# Fitting a minibinder to an AAA family ATPase

A tryptophan, the bulkiest of side chains, sits in a loop of the target, an AAA family ATPase from Actinomycetes. The site it belongs to also takes in helices bearing a tyrosine, leucines and arginines. Our binder is a helical protein of 78 residues. Every structure and outcome here is a computer prediction, and none should be taken as a laboratory result.

Target sequence: MARCVLMCGLAGAGKSTVARALEADGWLRLSIDVDAWEQGYRQHPLPGDVRDRVVDAHRDRLVVALSREADAVVDYSFWSRAMRDEFRRLAASAGARVTVAFLDVPLATLRDRLDVRATGAPAPDAIDVPAALLDTYAAGFERPASDETDVITAPDAGDMLAALRR

Starting binder: SLLEEQAESLEDFLEEYEEMDKEGDPNVFDFFMDFFENNDVLGILQALGASDDEYLREKAKELYEKFVEIFEEFQGKD

Predicted structure:
Amino acid sequence: MARCVLMCGLAGAGKSTVARALEADGWLRLSIDVDAWEQGYRQHPLPGDVRDRVVDAHRDRLVVALSREADAVVDYSFWSRAMRDEFRRLAASAGARVTVAFLDVPLATLRDRLDVRATGAPAPDAIDVPAALLDTYAAGFERPASDETDVITAPDAGDMLAALRR
Amino acid sequence: SLLEEQAESLEDFLEEYEEMDKEGDPNVFDFFMDFFENNDVLGILQALGASDDEYLREKAKELYEKFVEIFEEFQGKD
């Protein structure tokens, strides 16, 4: 039975670190930016129609790979329950076992990483823009719910990889 | 400067987002989240807001408010 891992977590949590390590273990890694770049799209932001075509192709590639017993990691945002459920159904249709790999990094840790990047003395009218936005972003993240029974939660990429490699 | 180029990149993104949203693209928030997570938006805004250049600090505030507005719209102000 092939395995399908869906990455999940806030920006900076280590999702791509886990996904690249699984790719080095021989897994198919699906990444929108990587595959768009390889097709010659150098623009940021990616045009929406380009993104949609890449995601559509990824759905086909995922099903083919899982049906042939190849393991895959989908290195997407997966911030929404709806997207997690869609890819669960897709992978199950190919006979794969699905795991959502949730990197639950404490918000204070993510804030500390942003503060390390700050430089210089504060200007008189400076604001802490990134911290406030991080709070709003985190509030909009649809954390895996208790009825999502296929979730592995870990506080960092190392612990997640250890769990996934068992 | 590098900071000015980074601010322009965020402005260009927000223009593209607004065009997709106006057209009713059903994937517009996924497009937004992909950009936000993959282009170090938080780090760029922090650097702009901490700049000793008042113009760049004001730019950071304007950009921050637009990003917050988008997040609030999609969080379902029910």
């Amino acid at each position: 039975m092939a395995r399908c891992v869906l990455m999940c977590g806030l920006a900076g949590a280590g999702k791509s670190t886990v996904a690249r390590a699984l790719e080095a273990d021989g897994w198919l890694r699906l990444s929108i930016d990587v595959d768009a770049w390889e097709q010659g799209y150098r623009q940021h932001p990616l045009p929406g129609d380009v993104r949609d075509r890449v995601v559509d192709a990824h759905r086909d590639r995922l099903v083919v790979a899982l049906s042939r017993e190849a393991d895959a990691v989908v290195d997407y945002s997966f911030w929404s329950r709806a997207m997690r459920d869609e890819f669960r159904r897709l992978a199950a249709s190919a006979g794969a076992r699905v795991t959502v790999a949730f990197l639950d990094v404490p918000l204070a840790t993510l804030r500390d990483r942003l503060d390390v990047r700050a430089t210089g003395a504060p200007a008189p009218d400076a604001i802490d823009v990134p911290a406030a936005l991080l709070d709003t972003y985190a509030a909009g993240f649809e954390r895996p719910a208790s009825d999502e029974t296929d979730v592995i939660t870990a506080p960092d990429a190392g612990d997640m990889l250890a769990a996934l490699r068992r | 400067s590098l900071l000015e180029e980074q601010a322009e990149s965020l402005e260009d993104f927000l223009e593209e987002y607004e065009e997709m949203d106006k057209e009713g693209d059903p994937n517009v928030f996924d497009f937004f989240m992909d950009f936000f997570e993959n282009n170090d938006v938080l780090g760029i805004l922090q650097a702009l807001g901490a700049s000793d250049d008042e113009y760049l600090r004001e730019k950071a505030k304007e950009l921050y408010e637009k990003f917050v507005e988008i997040f609030e719209e999609f969080q379902g102000k029910d």

Each round mutates the binder's best version so far, called the baseline, and is judged against it.

## F13M, F36Y and L42K

What happens when F13M, F36Y and L42K are made together? Predicted binding is sharply reduced, and we keep the starting design.

Originally, the binder's Phe13 rests on the target's Pro45, Phe36 on Leu133 and Tyr137, and Leu42 among Leu114, Pro130, Leu133 and Leu134. The variant has no reliable docked structure. Putting a charged lysine in that oily patch is a plausible cause, but the three mutations cannot be separated.

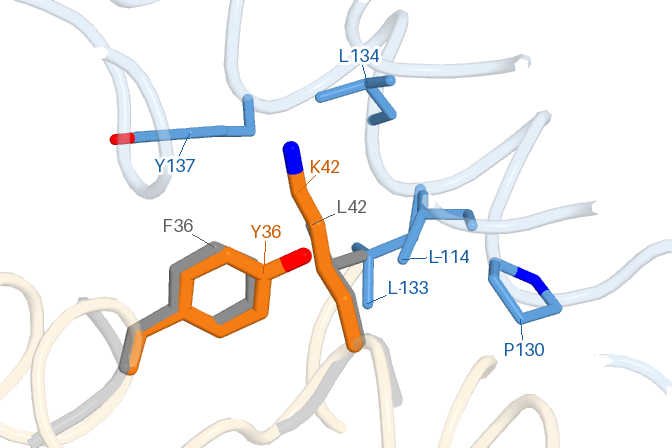
L42K and F36Y, overlaid on the earlier design's pose near Leu114, Leu133 and Tyr137, with old side chains gray, new ones orange and target residues blue. Each close-up shows one of several predicted models, with close polar atoms joined by dashes; some don't hold up in repeat predictions, and the text doesn't count them.

## M33F

How does M33F, in the binder's second helix, fare? It improves predicted binding and becomes the baseline.

Methionine lies against the target's Trp79 and Tyr137. Phenylalanine keeps both and also reaches Gly140 and Phe141. A broad, flat ring probably fills this aromatic pocket better than a flexible chain does.

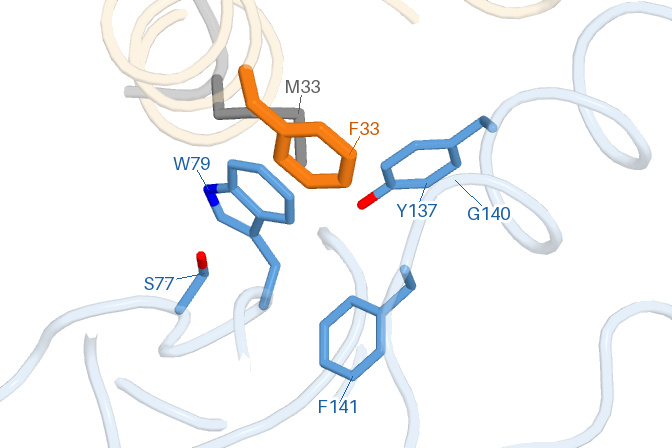
M33F with the target's Trp79, Tyr137, Gly140 and Phe141.

## Q75A

What does Q75A do, in the binder's tail? The variant scores far below the baseline and is dropped.

Glutamine hydrogen-bonds to the backbone of the target's Thr136 and leans on Thr136 and Ala139. Alanine only grazes Ala139 and Gly140. The lost bond may matter in this design, though contacts shift elsewhere too.

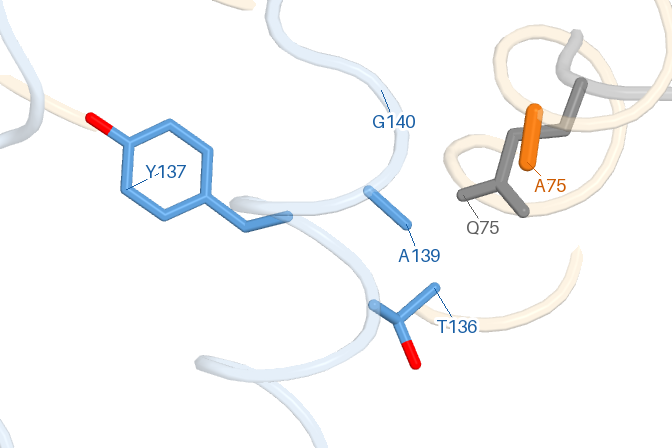
Q75A beside the target's Thr136, Ala139 and Gly140.

## F29A

Now take F29A, in the second helix: what follows? Predicted binding is reduced, so Phe29 stays.

Both side chains touch the target's Trp79. A methyl group presumably covers much less of the tryptophan than a ring can, so keeping a contact need not mean keeping its value.

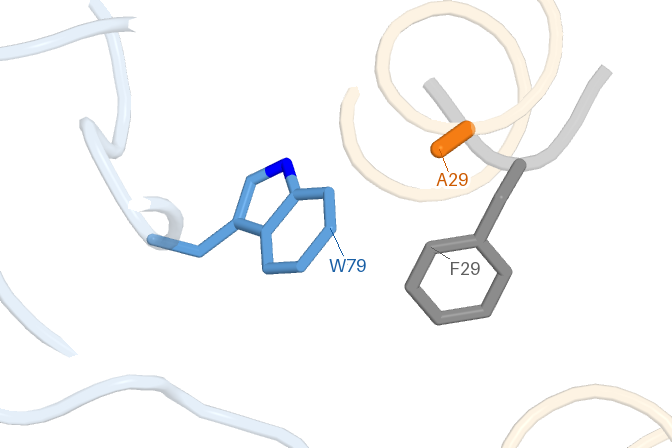
F29A against the target's Trp79.

## N38E, F74K and Q75A

Where does the combination of N38E, F74K and Q75A land? It scores above the baseline, and all three mutations are carried forward.

In the second helix, Asn38 merely brushes the target's Asp33, whereas Glu38 lies against Arg51 and forms a salt bridge with it. Position 74 has no lasting target contact before or after, and Ala75 gives up the bond to Thr136. The new charge pair may outweigh a mutation that was costly alone, but this round cannot assign the credit.

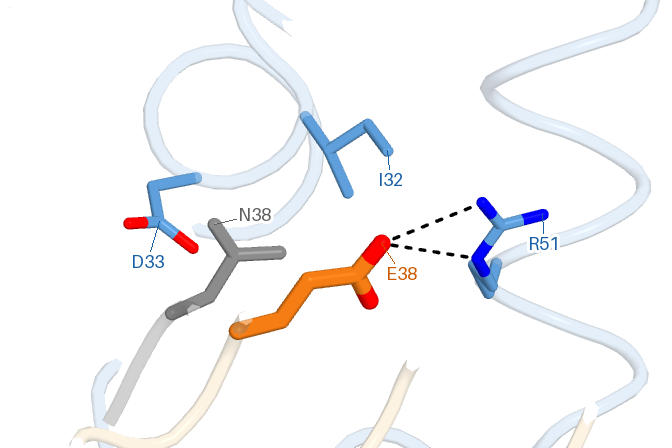
N38E near the target's Ile32, Asp33 and Arg51.

## A60L

What comes of A60L, in the fourth helix? Predicted binding is reduced, and the mutation is set aside.

Alanine has no persistent contact with the target, while leucine reaches its Ile127. Meanwhile the binder's Glu37 loses a hydrogen bond to the target's Ser77. The added bulk may shift the binder's seating, costing more than the new contact brings.

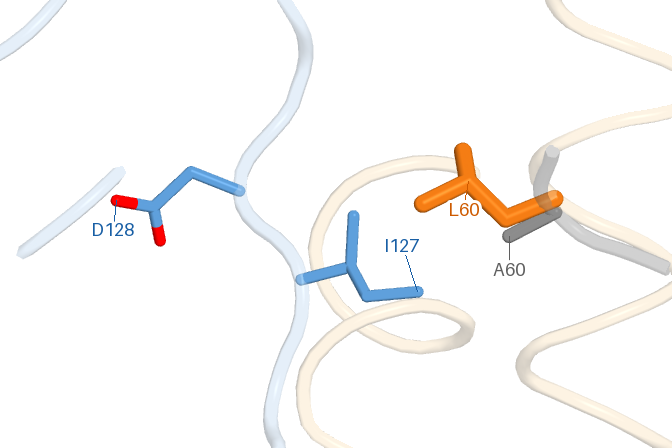
A60L beside the target's Ile127 and Asp128.

## E37D

E37D keeps the charge and shortens the side chain by one carbon; how does it score? Far below the baseline, which stands.

From the second helix, glutamate hydrogen-bonds to the target's Ser77 and Tyr137. Aspartate instead bonds to the backbone of Ala11 and pairs with Lys15, while the binder's Asp30 and Asp34 lose their contacts with Trp79. Reach seems to matter here, since the shorter acid finds new partners that do not make up for the old.

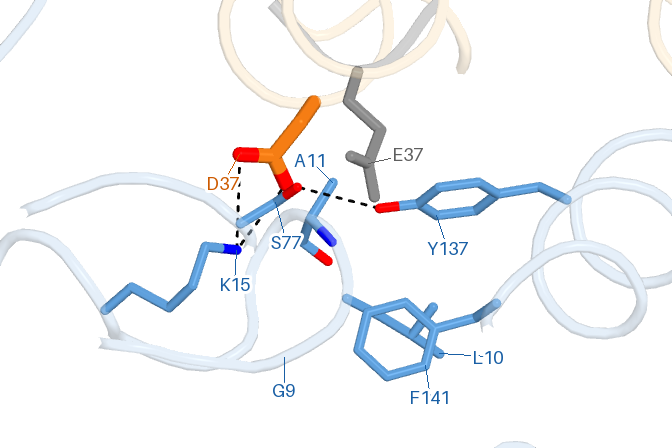
E37D among the target's Ala11, Lys15, Ser77 and Tyr137.

## E38Q

And E38Q, which keeps the length and removes the charge? Predicted binding is greatly reduced, so Glu38 remains.

The salt bridge to the target's Arg51 disappears, and glutamine only skims Ile32, Asp33, His44 and Arg51. A new pairing of the binder's Lys74 with the target's Glu142 does not compensate. This single change suggests that the charge at position 38 is what counts.

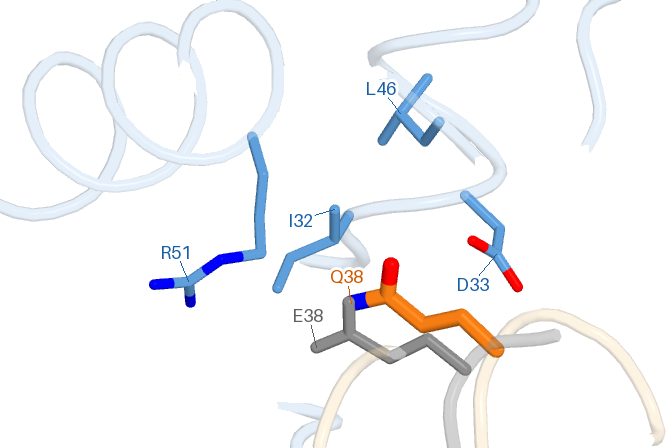
E38Q with the target's Ile32, Asp33 and Arg51.

## F31T, E38Q and Y64R

What if E38Q is joined by F31T and Y64R? The trio scores far below the baseline and is discarded.

In the binder, Phe31 has no regular target contact, and Thr31 only just meets Gly48 and Arg51. Gln38 trades the Arg51 bridge for contact with Asp33. In the fourth helix, Tyr64 rests on the target's Leu133, and Arg64 on Val129. Because E38Q alone causes a large predicted loss, we learn little about its companions.

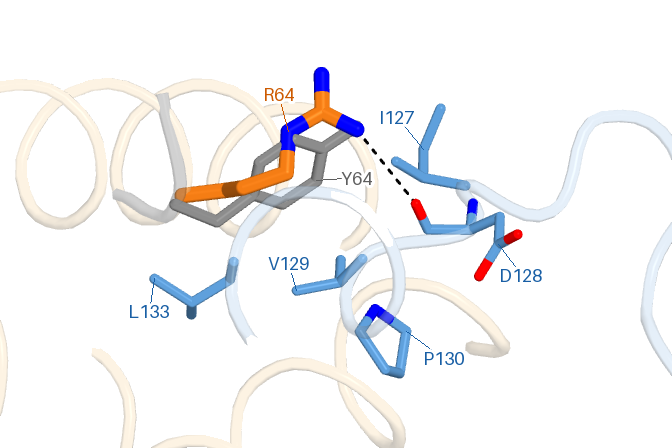
Y64R near the target's Val129, Pro130 and Leu133.

## F33I

How does another hydrophobic side chain do, with F33I? Predicted binding is heavily reduced, and Phe33 is kept.

Isoleucine still meets the target's Trp79 but loses Tyr137, Gly140 and Phe141. Nearby hydrogen bonds, from the binder's Asp34 to Trp79 and Glu37 to Ser77, go too. A short, branched chain apparently cannot span this pocket.

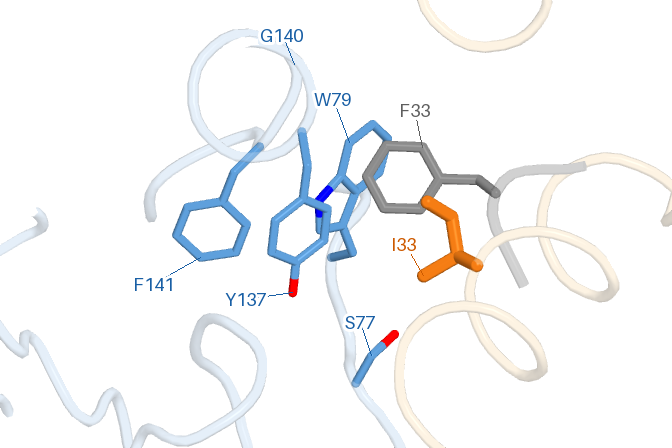
F33I among the target's Trp79, Tyr137, Gly140 and Phe141.

## F67D

What is the effect of F67D, in the fourth helix? It scores far below the baseline and goes no further.

Phenylalanine touches the target's Leu133 only lightly, yet with aspartate no credible complex emerges. So faint a contact hardly explains this. The ring may support the binder's own core, where a charge would be unwelcome.

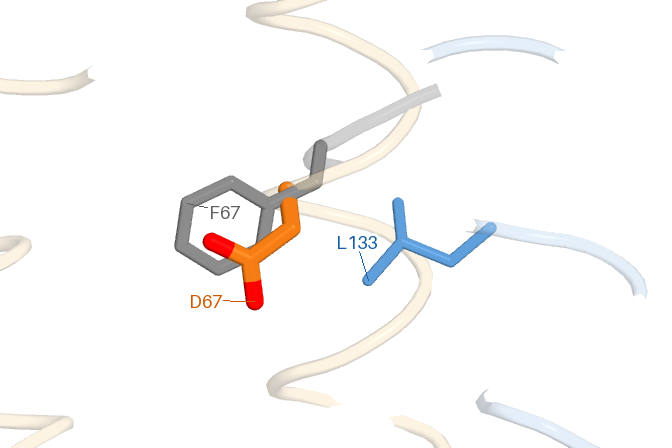
F67D beside the target's Leu133.

## F71Y

One turn along, what does the added hydroxyl of F71Y do? Predicted binding is drastically reduced, leaving the baseline in place.

Phe71 nestles against the target's Leu133, Thr136 and Tyr137, while the tyrosine variant finds no dependable binding position. Perhaps the hydroxyl has neither room nor a hydrogen-bond partner there.

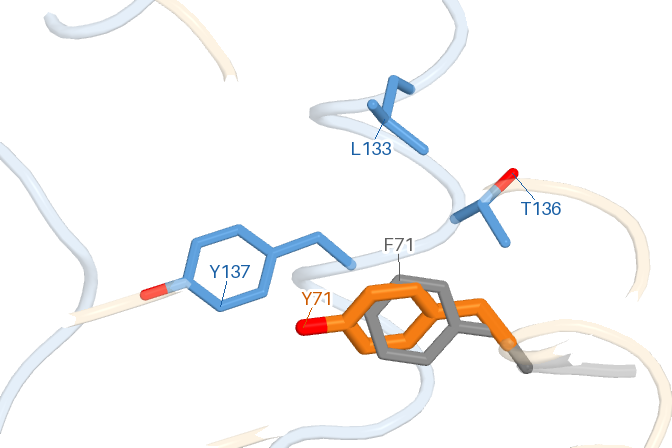
F71Y with the target's Leu133, Thr136 and Tyr137.

## F33T

Back at position 33, what about F33T? This variant scores far below the baseline and is not kept.

Phenylalanine bridges the target's Trp79, Tyr137, Gly140 and Phe141; with threonine, the placement of the whole binder becomes uncertain. Threonine is branched like isoleucine, but smaller and polar. The series suggests that the pocket needs nonpolar reach, which methionine supplies in part and phenylalanine more fully.

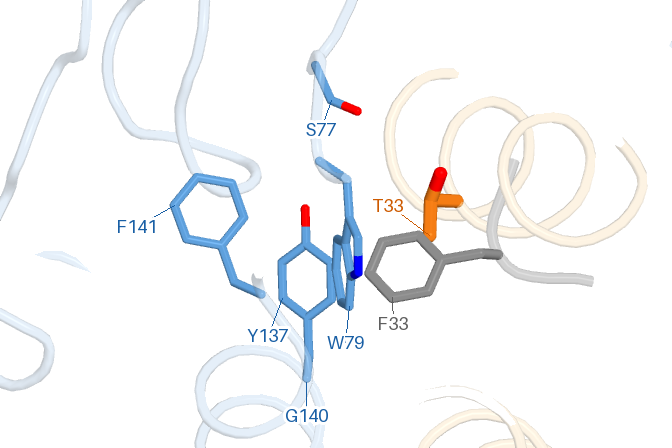
F33T near the target's Trp79, Tyr137 and Phe141.

## D34K

What follows when D34K reverses the charge next door? Predicted binding is strongly reduced, so Asp34 stays.

Aspartate forms a salt bridge with the target's Arg51 and a hydrogen bond with Trp79. Lysine loses both and brings a positive charge close to the arginine, probably turning attraction into repulsion.

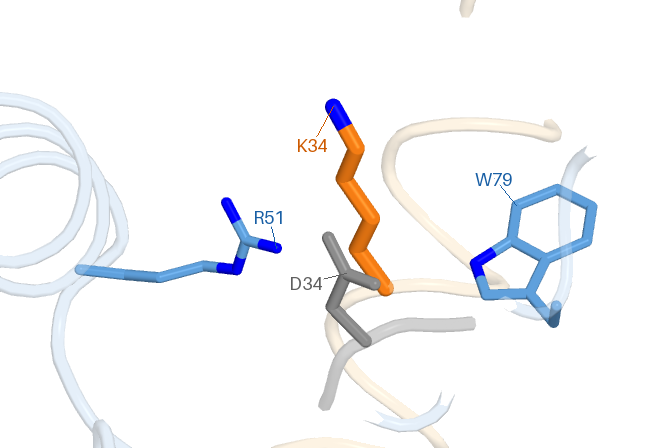
D34K with the target's Arg51 and Trp79.

## V68M

Where does V68M, in the fourth helix, leave us? Predicted binding is essentially unchanged, and valine is retained.

Valine contacts the target's Leu133. Methionine adds Thr136, but the binder's Glu72 loses its own contact with that threonine. This looks like an even exchange at a position that accepts either nonpolar side chain.

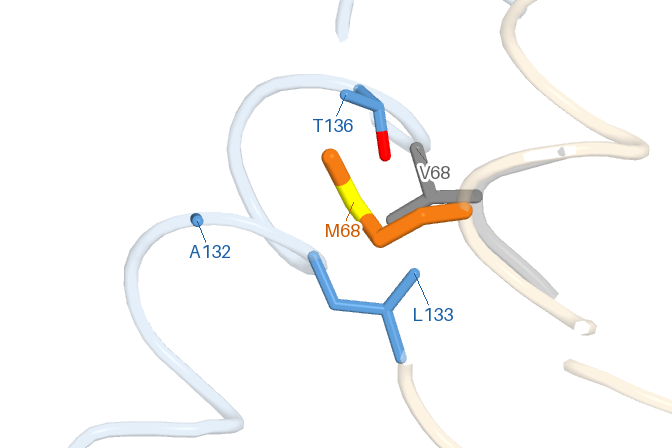
V68M beside the target's Ala132, Leu133 and Thr136.

## Y64S

How does the design respond to Y64S? Predicted binding is improved, and this becomes the baseline.

Tyrosine lies on the target's Leu133, whereas serine sits against Val129. Elsewhere, the binder's Asn39 regains a hydrogen bond to the target's His44. The smaller side chain may let the binder settle more comfortably, though the contacts alone do not establish why.

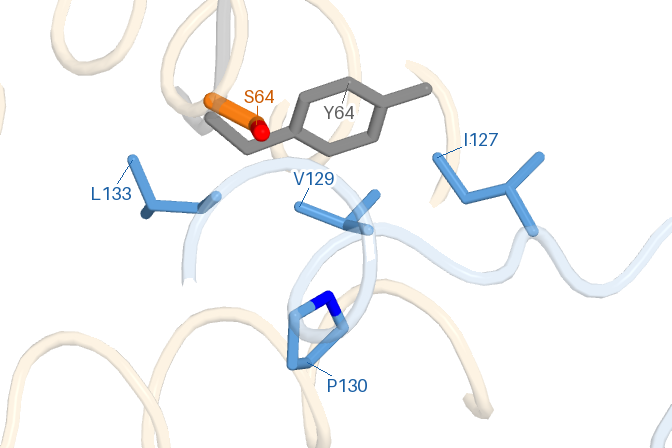
Y64S near the target's Val129, Pro130 and Leu133.

## A60G

What happens when A60G removes a methyl group? The variant scores below the baseline, and Ala60 stays.

Alanine now just reaches the target's Val129, and glycine loses even that. Glycine also tends to destabilize helices. Since leucine lowered predicted binding too, this position seems to suit a small, helix-forming residue.

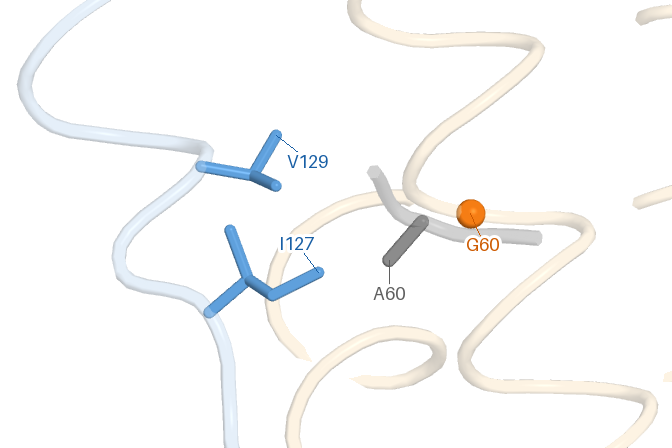
A60G beside the target's Ile127 and Val129.

## The resulting design

The best design carries M33F, N38E, Y64S, F74K and Q75A. Its predicted binding is greatly improved over the start, and its interface is modelled with confidence.

Final binder: SLLEEQAESLEDFLEEYEEMDKEGDPNVFDFFFDFFEENDVLGILQALGASDDEYLREKAKELSEKFVEIFEEKAGKD

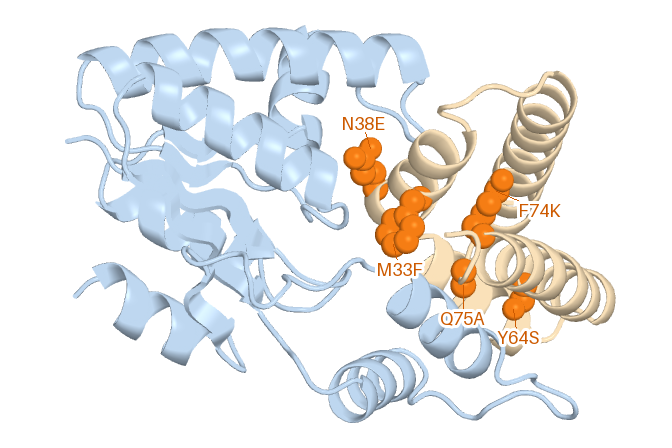
The whole final complex, with the target pale blue, the binder pale orange and side chains that differ from the start as orange spheres.

## What this target wants

The predictions favor a second helix that combines rings with acids. Binder position 33 does best with phenylalanine among the target's Trp79, Tyr137 and Phe141, supported by Phe29 on Trp79. Asp34 and Glu38 supply negative charge opposite Arg51, and position 37 needs the length of glutamate to reach Ser77 and Tyr137.

Around the target's Leu133, they favor a nonpolar face built from the binder's Phe36, Leu42, Phe67, Val68 and Phe71, although Phe36 and Leu42 were never changed singly. Near Val129, small residues fare best: alanine at binder position 60 and serine at 64.

The predictions argue against short, branched side chains at binder position 33, a positive charge at 34, a shorter acid at 37 and a neutral amide at 38. They also disfavor leucine or glycine at 60, an acid at 67 and an added hydroxyl at 71.